Nanobody substitutions against a VapC family toxin

The target was a bacterial VapC family toxin of a type II toxin-antitoxin system.

Target sequence: MYNLRYLLDTHALLWLIDDSTLLGTAVKEVYLDEDNIIFLSMASIWEIAIKKSGKKLQIPGSLSEFVTNHVRGNKIDLMPIELNHLYQLENLMFNHKDPFDRLIISQAIAENIPVLSKDKAFDDYPVERVW

Starting nanobody, numbered sequentially along the chain: EVQLVESGGGLVQPGGSLTLSCAASGFIFSVGTMAWYRQAPGKKRELVAGISVLGNTEYMDSVKGRFTISRDNAKNSVYLQMNSLRAEDTAVYYCAAKVRSSRRLSHYWGQGTLVTVSS

Folding the sequences together gives this model.
């Protein structure tokens, strides 16, 4: 019973790419277990695109190359934004302001999967946080 | 086959400067975390400087402010600018790569280039 599903937040992805010492030990264990399905939200791709466009984040090459090499090349599945995710977002308690995090939380709740995130603010929602 | 080929080592006087270069092939360079390690005779190999996929740098304490790591993804190359060299910097310097593919890290090493700091 090891085909568990997890959703990365944006910072967790960036720390994985950089092999950062800030990455939680549980996240490393989850990530290296090839039976686990690791998702990344399209909201995270949107956040990266905005930050690159605004020169607040540097990534090597184009966004397309970034997705190909670091997301798909590492067997991370993209989670599209579905209407049921947005219906969940509509009802989400407004405990913090980051619209990307709020959508990721809403997707995690709607899909009933844990989030790989360092941000303890996620604990204010009915979602399991792994770090 | 992954290859890392160092160049630029040599003999230099204390206070002098050298630039080490490492040419990489056999993987998508932009997905690799690159580093320089060094090993002096009778000592363990130690991390000198690293530069991540996203461009974040780290340095061992004794080289901070003297050494600068950089990368040029278009040339598949990583560099180490070494200034204010000291006798204790004498070592064989190795280019190293950590490459993540299918979630797993692979580690690769070059053959090394000798740096000798001597009057």
């Amino acid at each position: 019973m090891y085909n568990l599903r997890y959703l990365l937040d944006t910072h967790a992805l960036l720390w994985l790419i950089d092999d950062s010492t800030l990455l939680g030990t549980a996240v490393k264990e989850v990530y290296l277990d090839e039976d686990n399905i690791i998702f990344l939200s399209m909201a995270s791709i949107w956040e990266i695109a905005i930050k690159k466009s605004g020169k607040k984040l540097q990534i090597p090459g184009s966004l397309s190359e970034f997705v190909t090499n670091h997301v798909r090349g590492n067997k991370i599945d993209l989670m599209p934004i579905e209407l049921n995710h947005l219906y969940q977002l509509e009802n989400l308690m407004f405990n913090h302001k980051d619209p990307f995090d709020r959508l990721i939380i809403s997707q995690a709740i709607a899909e009933n999967i844990p989030v790989l995130s360092k941000d303890k603010a996620f604990d204010d929602y009915p979602v399991e946080r792994v770090w | 086959e992954v290859q890392l080929v160092e160049s630029g080592g040599g003999l230099v006087q204390p206070g002098g400067s050298l630039t080490l270069s490492c040419a990489a092939s056999g993987f998508i360079f932009s997905v690799g975390t690159m580093a320089w390690y060094r090993q002096a005779p009778g000592k363990k190999r130690e991390l000198v400087a690293g530069i991540s996929v996203l461009g974040n740098t780290e340095y061992m304490d004794s080289v901070k402010g003297r050494f600068t790591i950089s990368r040029d993804n278009a040339k598949n190359s990583v560099y180490l600018q070494m200034n204010s060299l000291r006798a204790e910097d004498t070592a064989v310097y190795y280019c190293a790569a950590k490459v993540r593919s299918s979630r797993r890290l692979s580690h690769y090493w070059g053959q090394g280039t000798l740096v000798t700091v001597s009057s």

All structures and binding outcomes here were computed; none was measured.

1. The first candidate, Arg103Asn+Leu105Asn in CDR3, ranked far worse than its parent, the starting nanobody. Arg103 had hydrogen-bonded to the target backbone at Tyr31, Asp33, Asn36, Asn74 and Lys75 while lying against Tyr31 and Ile38. Leu105 had only grazed target Asp19. No reliable binding pose emerged. Asparagine was probably too short to replace the arginine, although either substitution could have contributed.

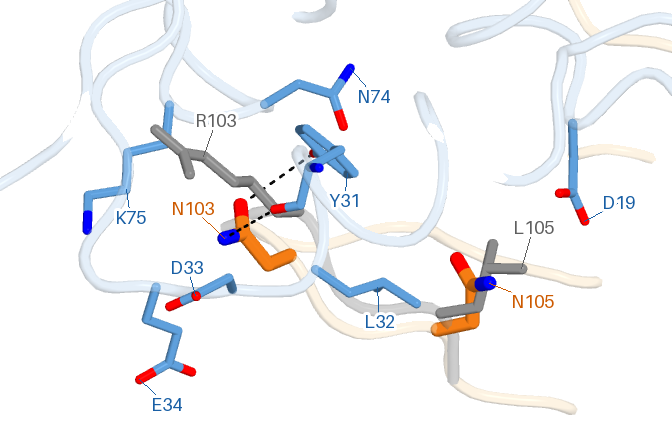
Arg103Asn+Leu105Asn, with old side chains in gray, new ones in orange, and target residues including Asp19, Tyr31 and Asn74 in blue. Dashes in these pictures mark polar contacts in a single prediction; the text goes by what most predictions agree on, which may be fewer bonds.

2. Val53Ile, in CDR2, was expected to reduce affinity. Like valine, isoleucine rested against target Ile17, Pro60 and His70 and kept a backbone hydrogen bond to Asp18. Elsewhere, however, binder Ile28 lost touch with target Asn69, and binder Arg103 with target Ile38. The extra carbon may have nudged the nanobody out of position.

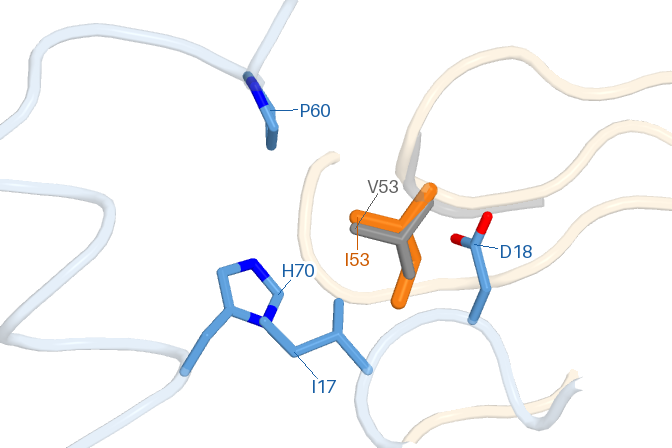
Val53Ile beside target Ile17, Asp18, Pro60 and His70.

3. Val31Leu+Val53Glu was predicted to diminish binding sharply. The binder's Val31, in CDR1, had touched target Asn69 and His70, while Val53 occupied the largely nonpolar patch around target Ile17 and Pro60. This candidate could not be placed with confidence. Burying a carboxylate near target Asp18 was a plausible cost, but the larger leucine was not tested separately.

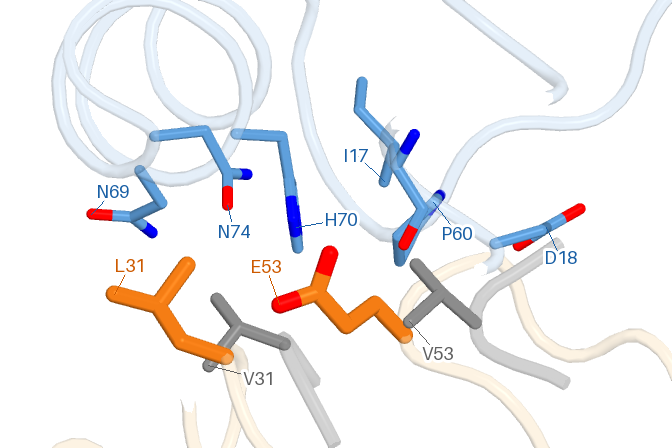
Val31Leu+Val53Glu with target Ile17, Asp18, Pro60, Asn69 and His70.

4. Ser52Tyr+Arg103Ile ranked far below the parent. In CDR2, a bulky ring replaced the small serine that had hydrogen-bonded to target Asp18. In CDR3, isoleucine had no side-chain donors for the target backbone that Arg103 had engaged. Either loss could have mattered, and there was no dependable model of the new contacts.

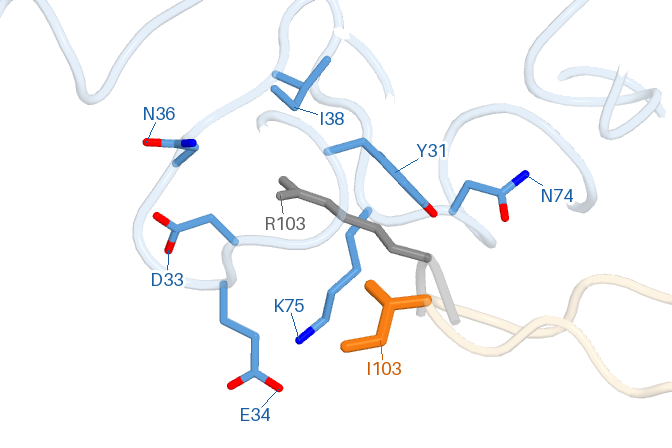
Arg103Ile among target Tyr31, Asp33, Asn36, Ile38, Asn74 and Lys75.

5. With Lys98Arg, in CDR3, predicted binding was essentially unchanged. Both side chains formed a salt bridge with target Asp19, so either positive group seemed adequate in this setting. The substitution was not kept.

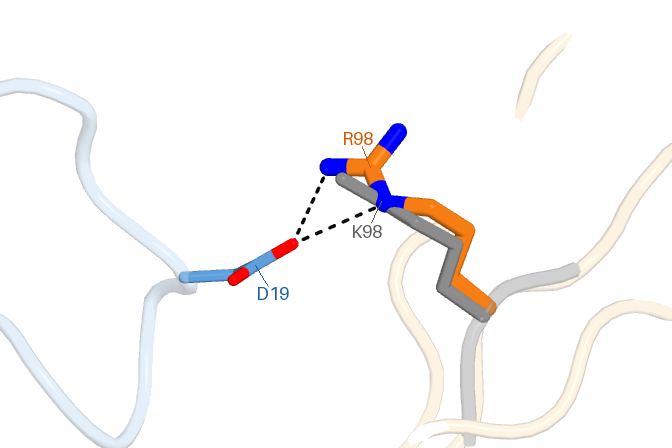
Lys98Arg next to target Asp19.

6. Val53Ile+Ser102Asp ranked worse. In CDR3, Asp102 kept the main-chain hydrogen bond with target Gly73 and touched Lys75, but lacked the serine's backbone bond to target Asn74. Ile53 retained its local partners, while binder Leu54 lost target Ile17 and binder Arg103 lost target Ile38. Since Val53Ile had been unfavorable alone, the aspartate's own effect remained unclear.

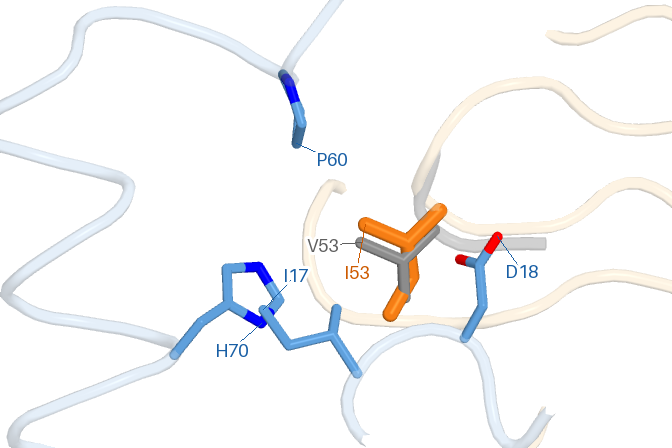
Val53Ile with target Ile17, Asp18, Pro60 and His70.

7. Ile28Leu+Leu54Tyr was expected to reduce affinity. Leu28, in CDR1, preserved the contact with target Asn69. Tyr54, in CDR2, still lay against target Leu14, Ile17, Asp18 and Ile59, but exchanged its backbone hydrogen bond to Asp18 for a bond to the Leu14 backbone. Binder Ser52 and Val53 lost target Asp18 and Ile17, respectively. The ring may have unsettled CDR2 by more than new hydrogen bonds from binder Thr33, Arg100 and Ser101 could repay.

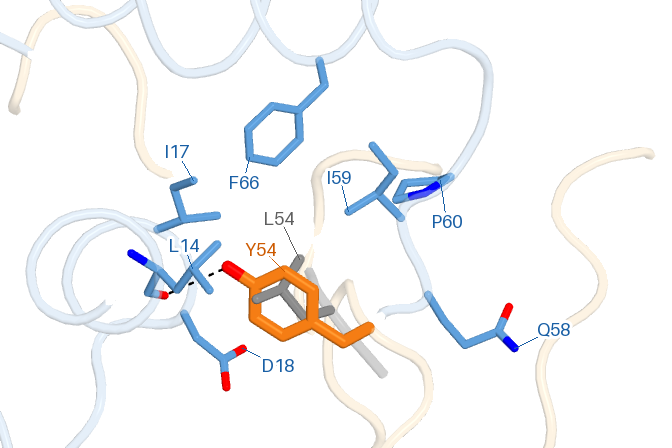
Leu54Tyr among target Leu14, Ile17, Asp18 and Ile59.

8. For Ser102Thr+Arg103Ile, the prediction was greatly diminished binding. Ser102 had held target Gly73 and Asn74 through its backbone, beside Arg103 and its hydrogen-bond network. No trustworthy pose was found. Removing the arginine's guanidinium group was the likelier cause, though adjacent beta-branched residues might also have strained the loop.

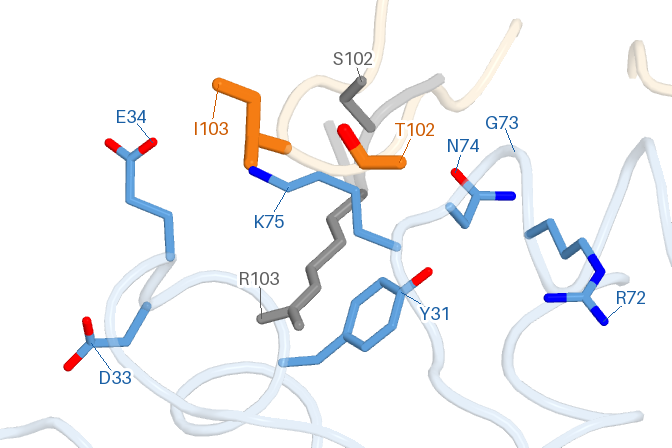
Ser102Thr+Arg103Ile laid onto the parent's pose, with target Tyr31, Gly73, Asn74 and Lys75.

9. Ser101Tyr, in CDR3, ranked about level with the parent and was not retained. Serine had only skimmed target Gly73 and Asn74, and tyrosine did no more. The added ring apparently found no useful surface to cover.

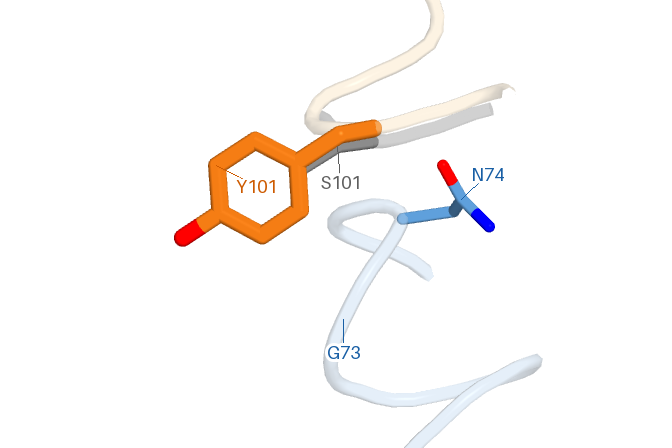
Ser101Tyr near target Gly73 and Asn74.

10. Val53Thr+Ser102Pro was expected to reduce affinity severely. Threonine put a hydroxyl where valine had met target Ile17, Pro60 and His70. Proline removed the backbone NH and restricted the loop where Ser102 had bonded to target Gly73 and Asn74. Both were plausible liabilities, but the modelled complex was too uncertain to interpret.

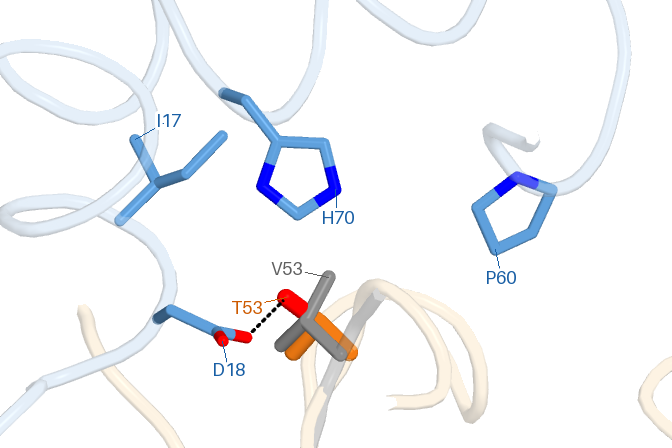
Val53Thr beside target Ile17, Asp18, Pro60 and His70.

11. Arg100Lys+Arg103Tyr ranked far worse. Arg100, in CDR3, had formed a salt bridge with target Asp19 and leaned on Tyr31 and Asn74. Lysine preserved that charge, whereas tyrosine at 103 offered only a hydroxyl in place of arginine's spread of donors. That made position 103 the stronger suspect, although no reliable pose was available to check.

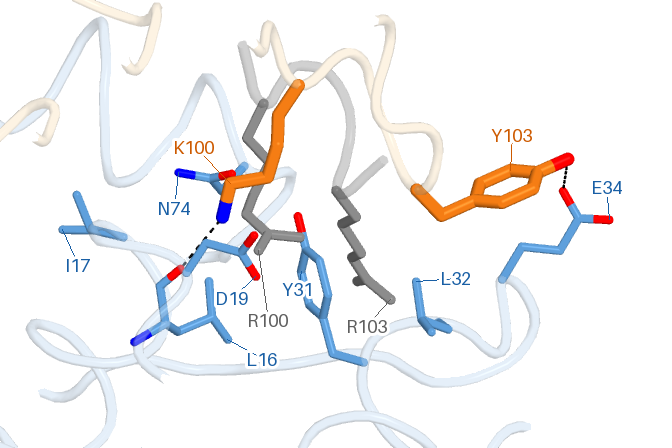
Arg100Lys+Arg103Tyr with target Asp19, Tyr31, Glu34 and Asn74.

12. Arg100Leu+Ser101Trp was predicted to boost binding greatly. Leu100 gave up the salt bridge to target Asp19 but stayed against Tyr31. Trp101 settled onto target Asn69 and Gly73, where serine had made little contact, and both new residues bonded through their backbones to target Asn74. Binder Arg103 and Arg104 gained contact with target Glu34, although Arg103 lost its bond to target Lys75 and binder Ile28 left target Asn69. Added nonpolar burial and backbone bonding probably outweighed the losses. The pair was carried forward as the new parent, with neither substitution's share isolated.

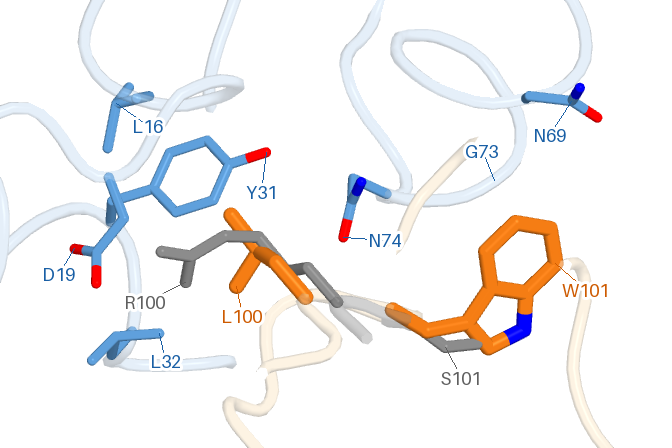
Arg100Leu+Ser101Trp among target Asp19, Tyr31, Asn69, Gly73 and Asn74.

13. Thr33Ile+Leu105Ile ranked better and became the parent in turn. Thr33, in CDR1, had scarcely reached target Ile17 and Asp18, whereas Ile33 fitted against Asp18 and Asp19. In CDR3, Ile105 turned a glancing contact with target Leu32 into close packing. Binder Val53 gained contact with target Pro60, while Arg103 lost a bond to target Asn74 and Arg104 left target Glu34. Filling loosely occupied space may have explained the joint benefit.

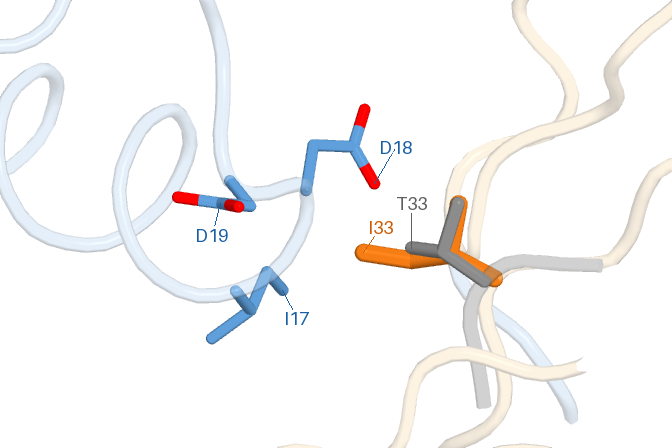
Thr33Ile alongside target Ile17, Asp18 and Asp19.

14. Ser30Tyr+Arg103Phe was expected to reduce affinity steeply. Ser30, in CDR1, had sat at the fringe of target Pro60, Asn69 and His70. In this parent, Arg103 bonded to the target backbone at Glu34 and Asn36, which a phenyl ring could not do. The candidate had no convincing pose, and crowding by Tyr30 could not be excluded.

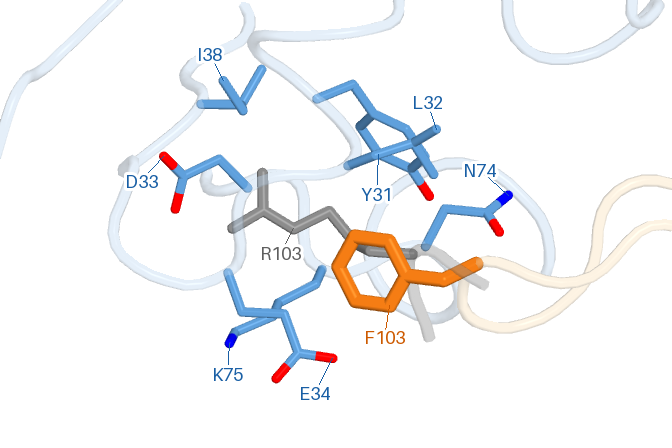
Arg103Phe among target Tyr31, Glu34, Ile38 and Asn74.

15. Ile33Lys+Leu100Arg ranked much worse than the parent. Both new side chains formed salt bridges with target Asp19, and Arg100 also engaged target Leu16, Tyr31 and Asn74. Yet binder positions 33 and 52 lost their packing against target Asp18, and Val53 lost target Ile17 and Pro60. Gathering positive charges near binder Lys98 may have displaced CDR2, at a cost that neither the salt bridges nor added bonds from Arg103 offset.

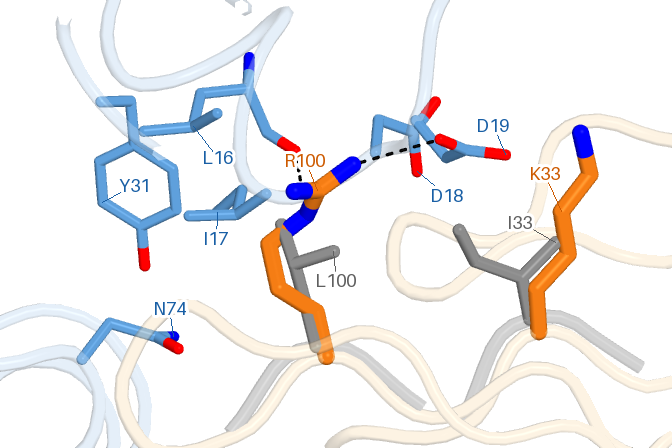
Ile33Lys+Leu100Arg with target Leu16, Asp18, Asp19, Tyr31 and Asn74.

16. Lys98Arg, tried on the current parent, was expected to enhance affinity and was kept. Arginine, like lysine, touched target Asp19 and formed a salt bridge with it. The differences lay elsewhere: binder Leu100 gained contact with target Asp19, and the backbones of Trp101 and Arg103 bonded to target Tyr31, while some bonds to target Asn74 and Glu34 disappeared. As this substitution had been neutral in candidate 5, its benefit seemed to depend on the intervening changes, perhaps through a resettling of CDR3.

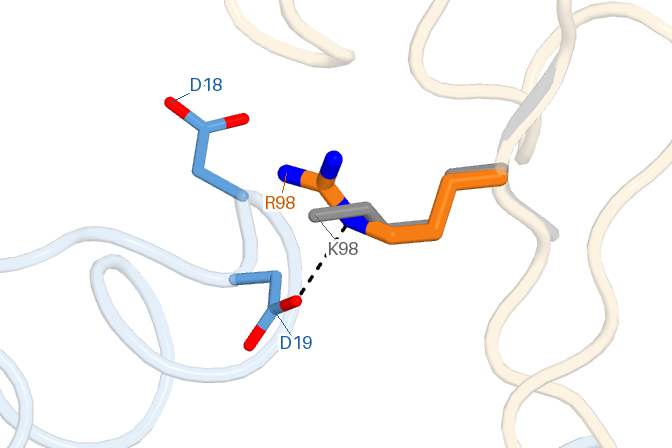
Lys98Arg beside target Asp18 and Asp19.

17. Arg103Ser was predicted to diminish binding drastically. Serine kept only the backbone hydrogen bond to target Tyr31. Gone were arginine's bonds to the target backbone at Asp33, Asn36, Asn74 and Lys75, and its packing against Tyr31, Glu34, Ile38 and Lys75. Binder Ser102 and Arg104 lost bonds too, including the Arg104 salt bridge to target Glu34. This single substitution isolated the importance of Arg103 and suggested that it also steadied its neighbors.

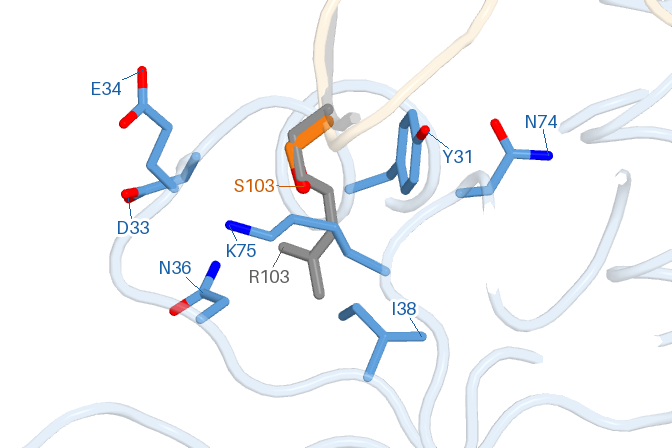
Arg103Ser among target Tyr31, Asp33, Glu34, Asn36, Ile38, Asn74 and Lys75.

18. Leu54Glu+Arg98Lys ranked far worse. Leu54 had nestled among target Leu14, Ile17 and Ile59, next to Asp18, so glutamate brought a negative charge to a hydrophobic patch with an acidic edge. That probably compounded the cost of undoing Lys98Arg, though the candidate could not be positioned reliably.

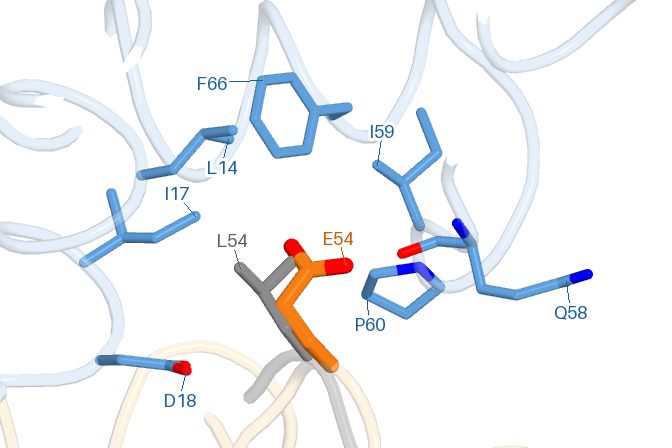
Leu54Glu laid onto the parent's pose, with target Leu14, Ile17, Asp18 and Ile59.

The best design overall was candidate 16, carrying Thr33Ile+Lys98Arg+Arg100Leu+Ser101Trp+Leu105Ile. It ranked far better than the starting nanobody, and its interface was predicted with confidence.

Final sequence: EVQLVESGGGLVQPGGSLTLSCAASGFIFSVGIMAWYRQAPGKKRELVAGISVLGNTEYMDSVKGRFTISRDNAKNSVYLQMNSLRAEDTAVYYCAARVLWSRRISHYWGQGTLVTVSS

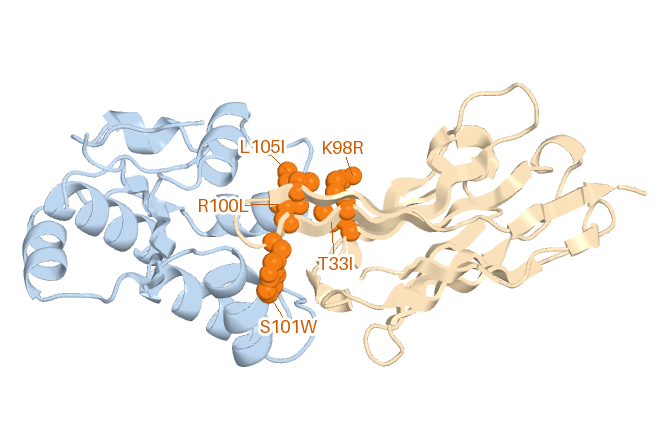
The whole final complex, with the target in pale blue, the binder in pale orange and the side chains that differ from the start as orange spheres.

Against this target, the predictions favored an arginine at binder position 103, long enough to lie along target Tyr31 and Ile38 and donate hydrogen bonds to the surrounding backbone. Every candidate without it ranked far worse. Around it, they favored hydrophobic side chains, introduced in pairs: Leu100 against target Leu16 and Tyr31 with Trp101 over Asn69 and Gly73, and Ile33 against target Asp18 and Asp19 with Ile105 against Lys28 and Leu32. In that setting, Arg98 was the preferred partner for target Asp19, while Arg104 paired with target Glu34 and the CDR3 backbone bonded to target Tyr31, Gly73 and Asn74.

In CDR2, the favored design kept small polar Ser52 and Asn56 bonded to target Asp18, with aliphatic Val53 and Leu54 on the patch around target Ile17. The predictions argued against extra bulk or polarity at binder positions 53 and 54, replacing Ser102, and crowding more positive charge around target Asp19, although most of those warnings came from paired substitutions.